Nanobody mutations at the surface of Sedlin

The target is Sedlin from Basidiomycota: MSYYFCIVGTRDNPIYQADLASKPAGFGRYNDKHVLQMIAHSSLDVVEDKQFSNNNAMYLKAVDRMNEWTTSAFIAPGNIKFLILHEHKLDDGIRNFFFDVWELFVKVMMNPFHDLNQPIQSASFDAKVRASARKHL

The starting nanobody, numbered sequentially along its chain, is: EVQLQASGGGLVQAGGSLRLSCAASRSLFSLFIMGWYRQAPGKQRELVASINSSGLTYYPDSVKGRFAISRDNAENTVYLQMNSLKPEDTAVYYCNTMDRDFESFWGQGTQVTVSS

In silico complex, binder last:
């Protein structure tokens, strides 16, 4: 199975992205980075519409579907958004992954020289995100 | 289910301070994130402060340096210390928590009014 994960800043800007292919190859052509980015961008519009109409919701399970990709989202504190594209529902795995990545993200934001909307280019952060994906996804 | 009761709001002069409390009806042990949000009339609810299970805090720029979130696990209570208050801080303040299943629980709001 393949997953695509991104973190979106408060100005709808990408902060981080990863293609999380943790399973043997056998899934379709959605590993094309351009296609996955377009799907994620379309899902972001749906997430924002639901956020605007219901500002009490913070976890949006299976909020959008395009082709065989389903989007789940976490509207984290401070209006940071985690988006994950997945082909099948893996509810416990996705929640545990989001939980781990939020802890990692907050640690990055504790650096006083890191701006909130600045892309995360830390190899350590990327490695830990991918380790969490292998563990939970 | 977690019930949250926010208190400590009131009327205060600009430059003043208030401390909000949010008492939970059950243990905070299994909770993921606790936070304070505010909503002014006609505006969307916005984050003011959050604290995670590891004690790491996060603040938006509008309140950073003026507000401080804390918790007391023994009393199942989350606090928001608000200093250097401004008229634009006038809002209903809500406490919120999320458990590890990503279920959200919201308290009743407490009104904070900052006069000039």
């Amino acid at each position: 199975m393949s997953y695509y994960f991104c973190i979106v800043g408060t100005r709808d800007n990408p902060i981080y992205q990863a293609d999380l292919a943790s399973k043997p190859a056998g899934f379709g052509r959605y590993n094309d980075k351009h296609v996955l980015q377009m799907i994620a961008h379309s899902s972001l519009d749906v997430v924002e519409d639901k956020q605007f109409s219901n500002n009490n919701a913070m976890y949006l399970k299976a909020v959008d579907r395009m082709n065989e990709w389903t989007t789940s989202a976490f509207i984290a504190p401070g209006n940071i958004k985690f988006l994950i594209l997945h082909e099948h529902k893996l509810d416990d795995g996705i929640r545990n992954f989001f939980f781990d990545v939020w802890e990692l993200f907050v640690k990055v934001m504790m650096n006083p020289f890191h701006d909130l909307n600045q892309p995360i280019q830390s190899a350590s952060f990327d490695a830990k995100v991918r380790a969490s994906a292998r563990k939970h996804l | 289910e977690v019930q949250l009761q926010a208190s400590g709001g009131g009327l205060v002069q600009a430059g003043g301070s208030l401390r909000l409390s949010c008492a939970a009806s059950r243990s905070l042990f299994s909770l993921f994130i606790m936070g304070w949000y505010r909503q002014a009339p006609g505006k969307q609810r916005e984050l003011v402060a959050s604290i995670n299970s590891s004690g790491l805090t996060y603040y938006p720029d509008s309140v950073k340096g003026r507000f401080a979130i804390s918790r007391d696990n023994a009393e199942n209570t989350v606090y928001l210390q608000m200093n250097s208050l401004k008229p634009e801080d006038t809002a209903v303040y809500y406490c919120n928590t999320m458990d590890r299943d990503f279920e959200s629980f919201w308290g009743q709001g407490t009104q904070v009014t900052v006069s000039s």

All structures and binding effects here are model predictions, not experimental findings.

What does F32Y do in the nanobody's CDR1? The modelled interface deteriorates sharply. Phe32 lies against Sedlin's helical Phe99 and Trp102, whereas the tyrosine variant cannot be placed reliably. The added hydroxyl may be hard to accommodate against these aromatic rings.

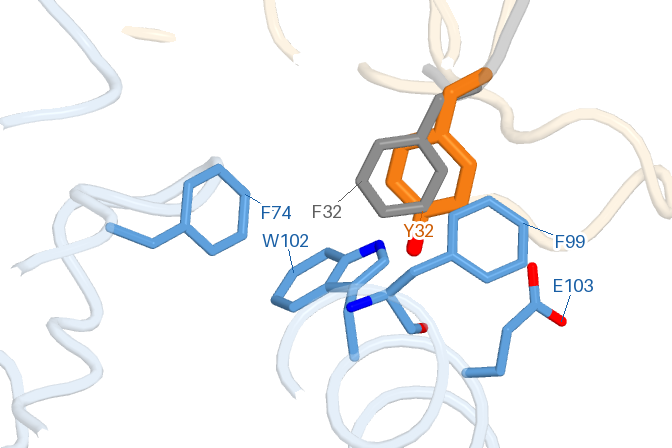
F32Y, overlaid on the earlier pose near Sedlin's Phe99 and Trp102, with the old side chain gray, the new orange and target residues blue. In every panel, a dashed line is a polar contact in that particular model; the text follows the consensus of the predictions, so the two can differ.

How do S53T, S54I and Y58W fare together in CDR2? They underperform badly in silico. Both serines hydrogen-bond to Sedlin's Glu103, and Tyr58 touches its Leu116; afterwards, no dependable binding arrangement emerges. Isoleucine cannot make serine's side-chain hydrogen bond, but any of the mutations could be responsible.

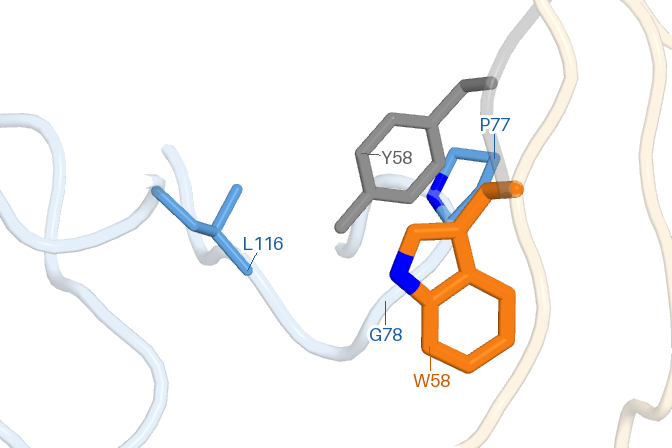
Y58W near Sedlin's Pro77, Gly78 and Leu116.

What follows from F102M in CDR3? It is predicted to boost binding and enters the working design. Methionine meets the same Sedlin residues as phenylalanine: Tyr59, Phe74, Arg95, Phe98 and Phe99. Its flexible, nonpolar chain may fit this largely aromatic pocket more comfortably than a rigid ring. CDR2 also adjusts: Leu56 trades the target's Lys107 for Glu103, and Tyr58 leaves Leu116 for Trp102 and Val106.

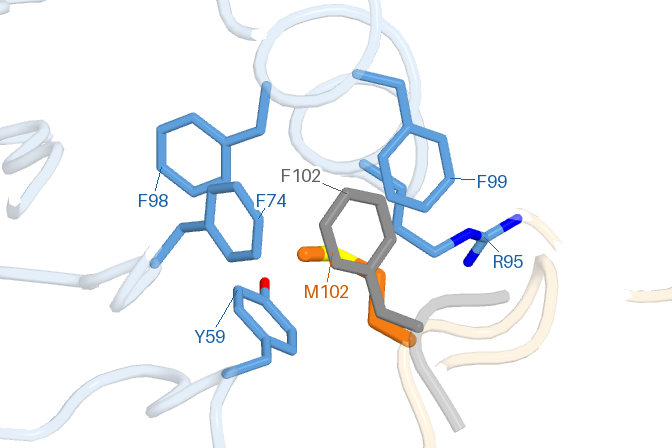
F102M among Sedlin's Tyr59, Phe74, Arg95, Phe98 and Phe99.

What about L56Y and Y58W in CDR2, with S104F in CDR3? The predicted effect is strongly negative, and the complex becomes uncertain. Beforehand, Leu56 rests on Sedlin's Glu103, Val106 and Met110, Tyr58 on its Trp102, Val106 and Met109, and Ser104 on its Met58. Each replacement is larger, so crowding is plausible, though this round cannot locate it.

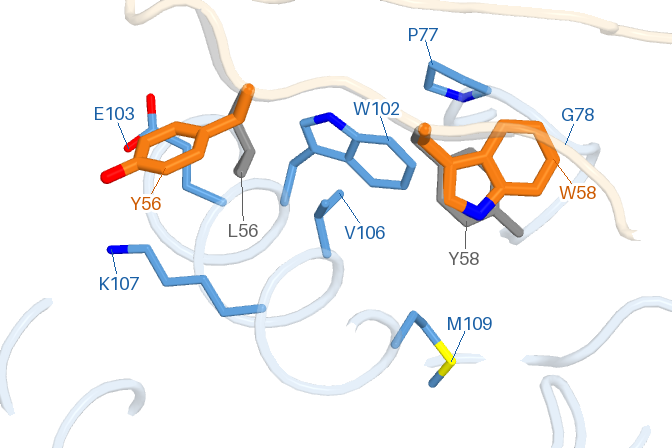
L56Y and Y58W, overlaid on the earlier pose near Sedlin's Trp102, Glu103, Val106 and Met109.

How does CDR1 respond to I33W? Predicted binding diminishes greatly. Ile33 sits against Sedlin's strand residue Pro77 and helical Trp102, but the variant finds no convincing position on the target. The broad indole ring probably needs more room than this site offers.

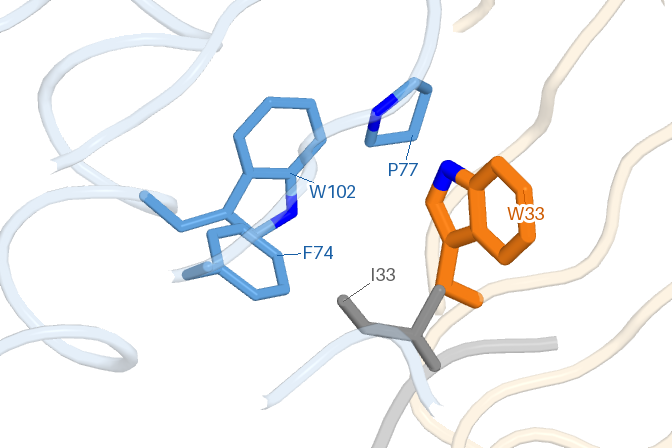
I33W near Sedlin's Phe74, Pro77 and Trp102.

What happens with I33V, Y58F and S104T together? The modelled interface deteriorates severely, leaving no trustworthy contacts to compare. Valine shortens the side chain facing Sedlin's Pro77 and Trp102, phenylalanine removes a hydroxyl near its Val106 and Met109, and threonine adds a branch beside its Met58. Each is chemically conservative, and their individual effects cannot be separated.

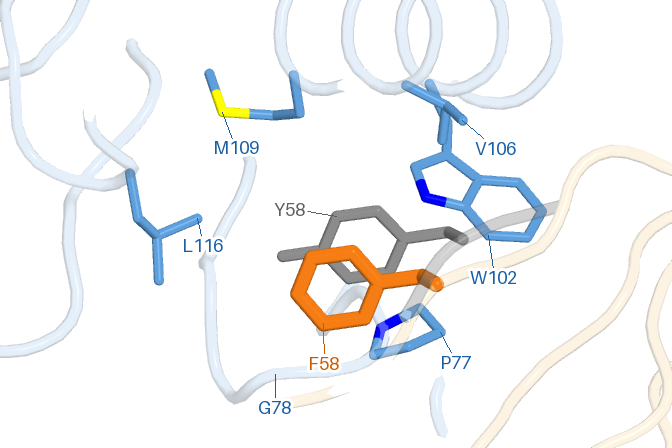
Y58F near Sedlin's Trp102, Val106 and Met109.

What does D101G bring to CDR3? It underperforms by a wide margin in silico. Asp101 only grazes Sedlin's Arg95, so contacts hardly explain why the variant's placement becomes unreliable. Glycine may loosen the loop carrying the nanobody's Met102, or a negative charge near that arginine may matter.

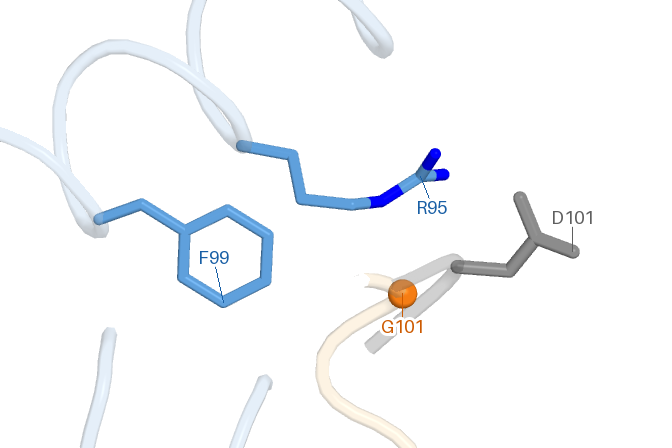
D101G near Sedlin's Arg95 and Phe99.

How does N52T play out in CDR2? The modelled interface improves greatly, and the mutation joins the working design. Threonine preserves asparagine's hydrogen bond to Sedlin's Glu103 and also nestles against that residue. The nanobody's Ser54 regains its bond to Glu103, while framework Arg45 bonds to the target's Asn56 and Asn55 backbone. A compact, branched hydroxyl side chain may seat the whole nanobody better.

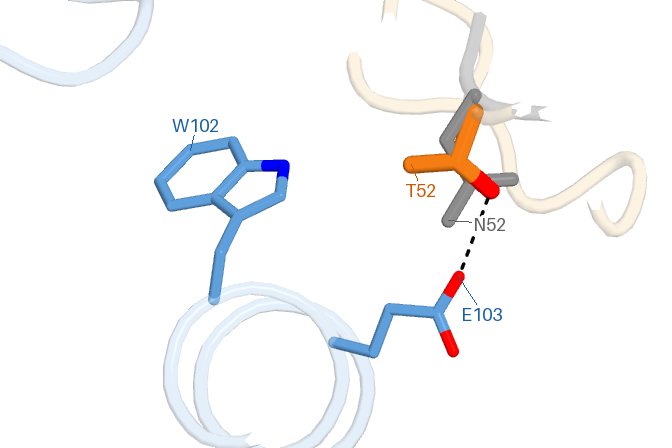
N52T beside Sedlin's Trp102 and Glu103.

What is the effect of Y58R in CDR2? It is predicted to diminish binding sharply. Tyr58 covers Sedlin's Trp102, Val106 and Met109, while the arginine variant has no well-defined binding position. A flexible, charged chain seems a poor substitute for a ring on this hydrophobic patch.

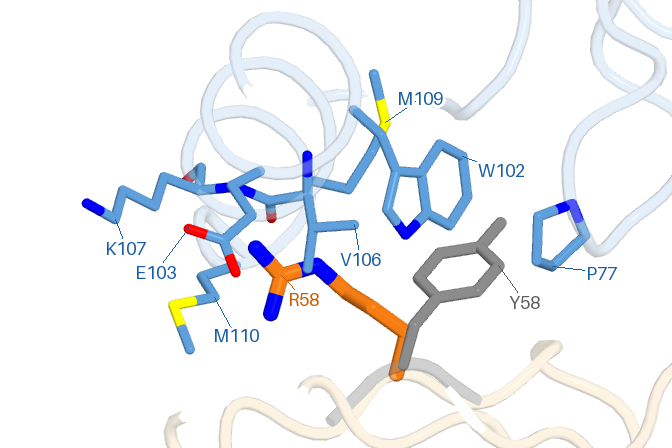
Y58R, overlaid on the earlier pose near Sedlin's Trp102, Val106 and Met109.

And L56R, in the same loop? The predicted effect is heavily negative. Leucine lies along Sedlin's Glu103, Val106 and Met110; with arginine, the partners cannot be reliably positioned. Although arginine could in principle pair with the glutamate, nonpolar contact with the valine and methionine appears more valuable.

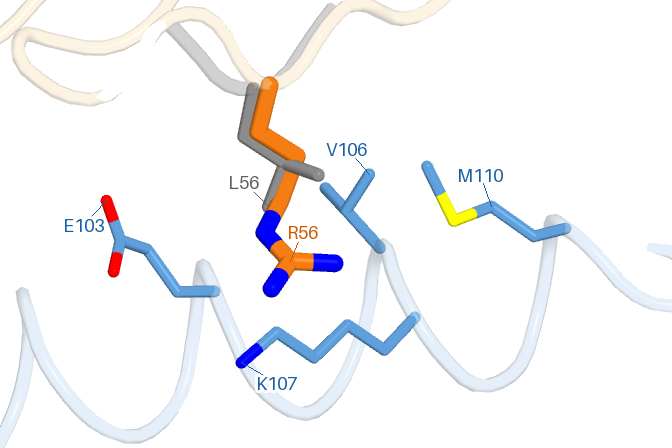
L56R, overlaid on the earlier pose near Sedlin's Glu103, Val106, Lys107 and Met110.

Where does Y58E lead? The modelled interface deteriorates drastically. Tyrosine's contacts with Sedlin's Trp102, Val106 and Met109 give way to an unresolved complex. Since either charge fares poorly here, the patch probably favors an uncharged partner with a broad surface.

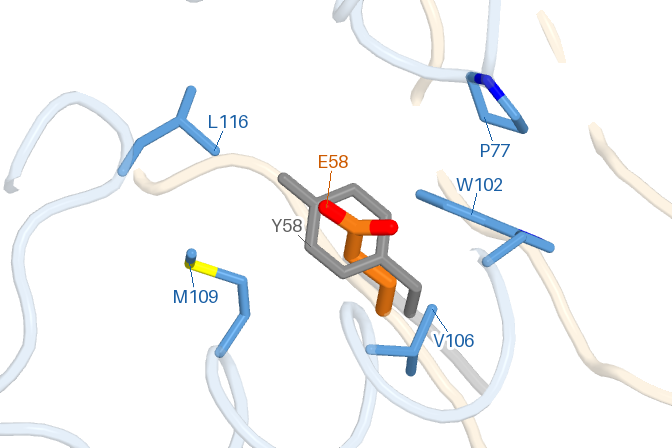
Y58E near Sedlin's Trp102, Val106 and Met109.

What does S104A change in CDR3? Predicted binding is essentially unchanged, and the working design keeps serine. Ser104 hydrogen-bonds to the backbone of Sedlin's Asn56 and touches its Met58. Alanine loses the bond but retains the methionine contact, suggesting that the hydroxyl contributes little overall.

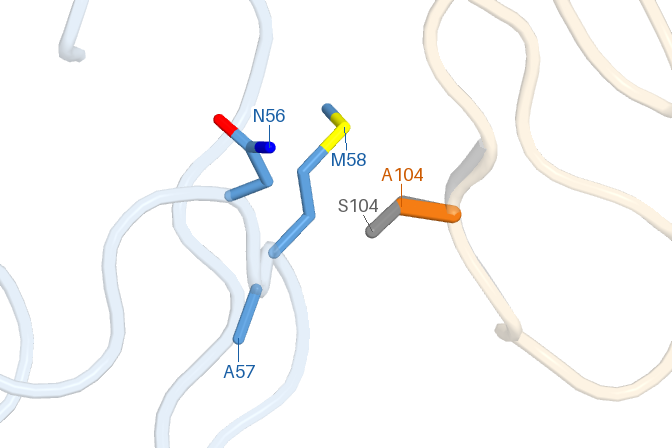
S104A near Sedlin's Asn56, Ala57 and Met58.

How do I33M, D101E and S104A perform as a set? They outperform the working design in silico, and all are carried forward. Met33 keeps isoleucine's contacts with Sedlin's Pro77 and Trp102. Glu101 makes a backbone hydrogen bond with the target's Arg95, which aspartate only brushed. Ala104 again gives up the bond to Sedlin's Asn56 while staying against Met58. Because S104A alone is neutral, the gain may come from the other mutations, but neither is tested separately.

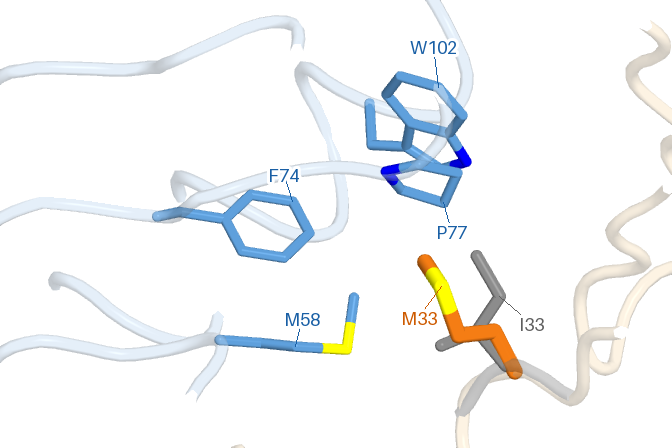
I33M near Sedlin's Met58, Phe74, Pro77 and Trp102.

What comes of F29L in CDR1? The predicted effect is neutral, so phenylalanine stays. Neither side chain makes lasting contact with Sedlin, which probably explains why exchanging one hydrophobic residue for another matters so little.

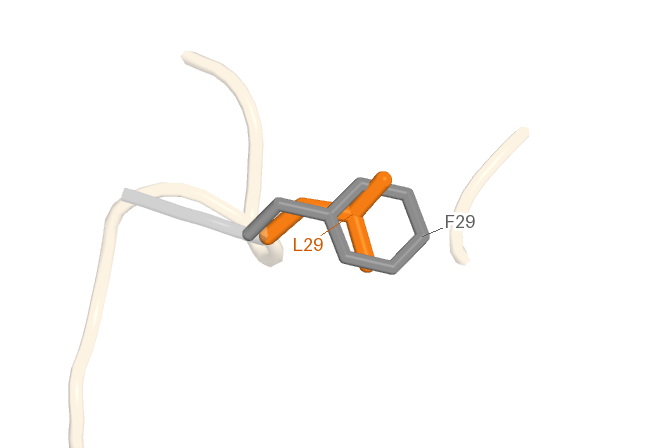
F29L, with no target residue close enough to be drawn.

How does D99E fare in CDR3? Predicted binding diminishes steeply. The nanobody's Asp99 scarcely reaches Sedlin's Phe99, and the glutamate variant yields no dependable complex. Contacts do not explain this. With charge preserved, the extra length may disturb the loop's own shape.

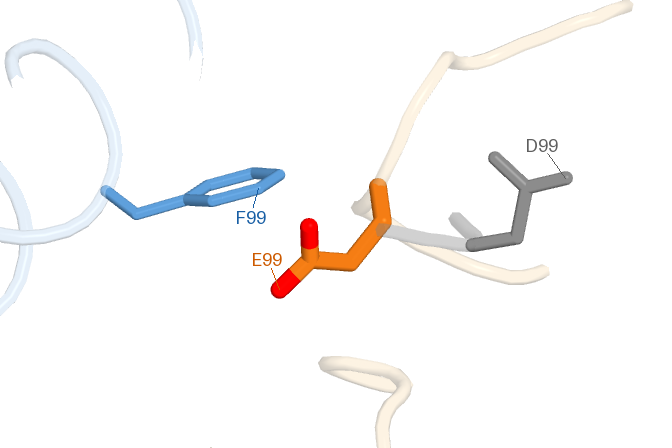
D99E, overlaid on the earlier pose near Sedlin's Phe99.

What about T57A in CDR2? The modelled interface holds about level, and threonine is retained. Thr57 skims Sedlin's Val106 and Met110, while alanine skims only Val106. Unlike its immediate neighbors, this side chain seems to contribute little.

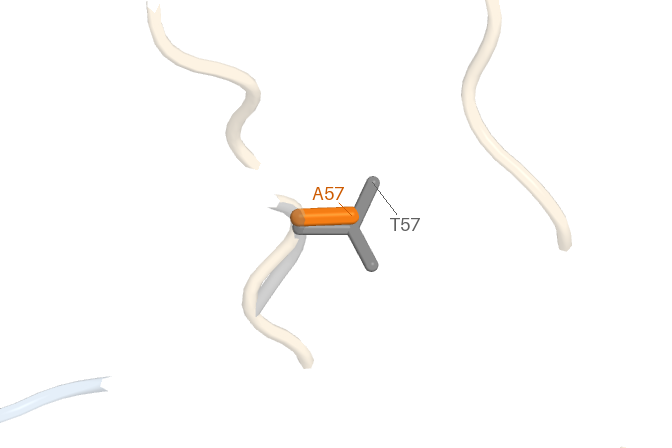
T57A, with no target residue close enough to be drawn.

What does Y58R do in the present working design? It underperforms substantially in silico. Arginine still reaches Sedlin's Val106 and Met109 but loses tyrosine's contact with Trp102, and the nanobody's Leu56 slips off the target's Glu103. This suggests that the ring both engages the tryptophan and helps position CDR2.

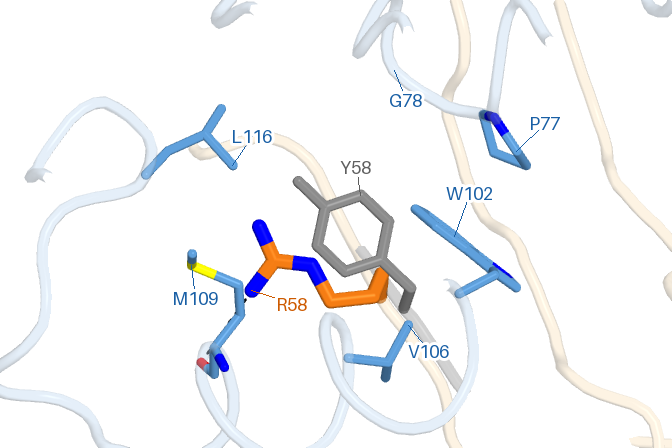
Y58R near Sedlin's Trp102, Val106 and Met109.

The best design overall carries I33M, N52T, D101E, F102M and S104A. It far outperforms the starting nanobody in silico, with a confidently predicted interface.

Its sequence is: EVQLQASGGGLVQAGGSLRLSCAASRSLFSLFMMGWYRQAPGKQRELVASITSSGLTYYPDSVKGRFAISRDNAENTVYLQMNSLKPEDTAVYYCNTMDREMEAFWGQGTQVTVSS

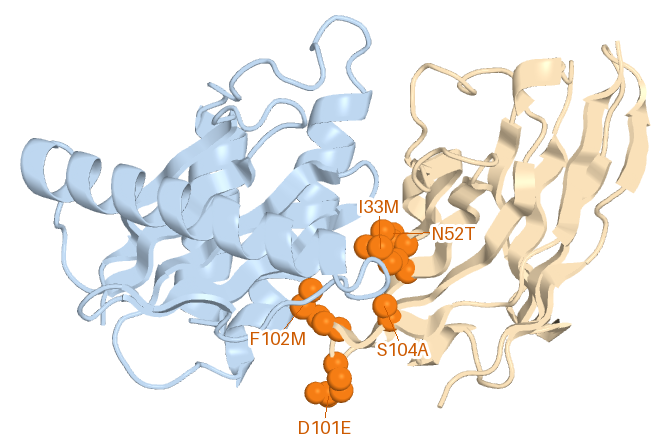
The final complex, with Sedlin pale blue, the nanobody pale orange and side chains that differ from the start as orange spheres.

The predictions favor a nanobody that covers Sedlin's hydrophobic helical face and neighboring strands with well-fitted, uncharged side chains. They prefer flexible methionine at nanobody position 102, in the pocket around the target's Tyr59, Phe74, Phe98 and Phe99. Phe32 and the medium-sized Met33 meet Sedlin's Trp102, while Leu56 and aromatic Tyr58 cover its Val106, Met109 and Met110. The nanobody's Leu47 and Met98 extend this coverage, though neither is varied.

For polar contacts, the predictions favor small hydroxyl residues, Thr52 and Ser54, facing Sedlin's Glu103, and an acidic residue at 101 near its Arg95. Framework Arg45 and Trp106 supply hydrogen bonds to the target's Asn56. Nanobody positions 29, 57 and 104 tolerate the smaller residues tried. The predictions disfavor tyrosine at 32, tryptophan at 33, arginine at 56, either charge at 58, glycine at 101 and lengthening Asp99 to glutamate.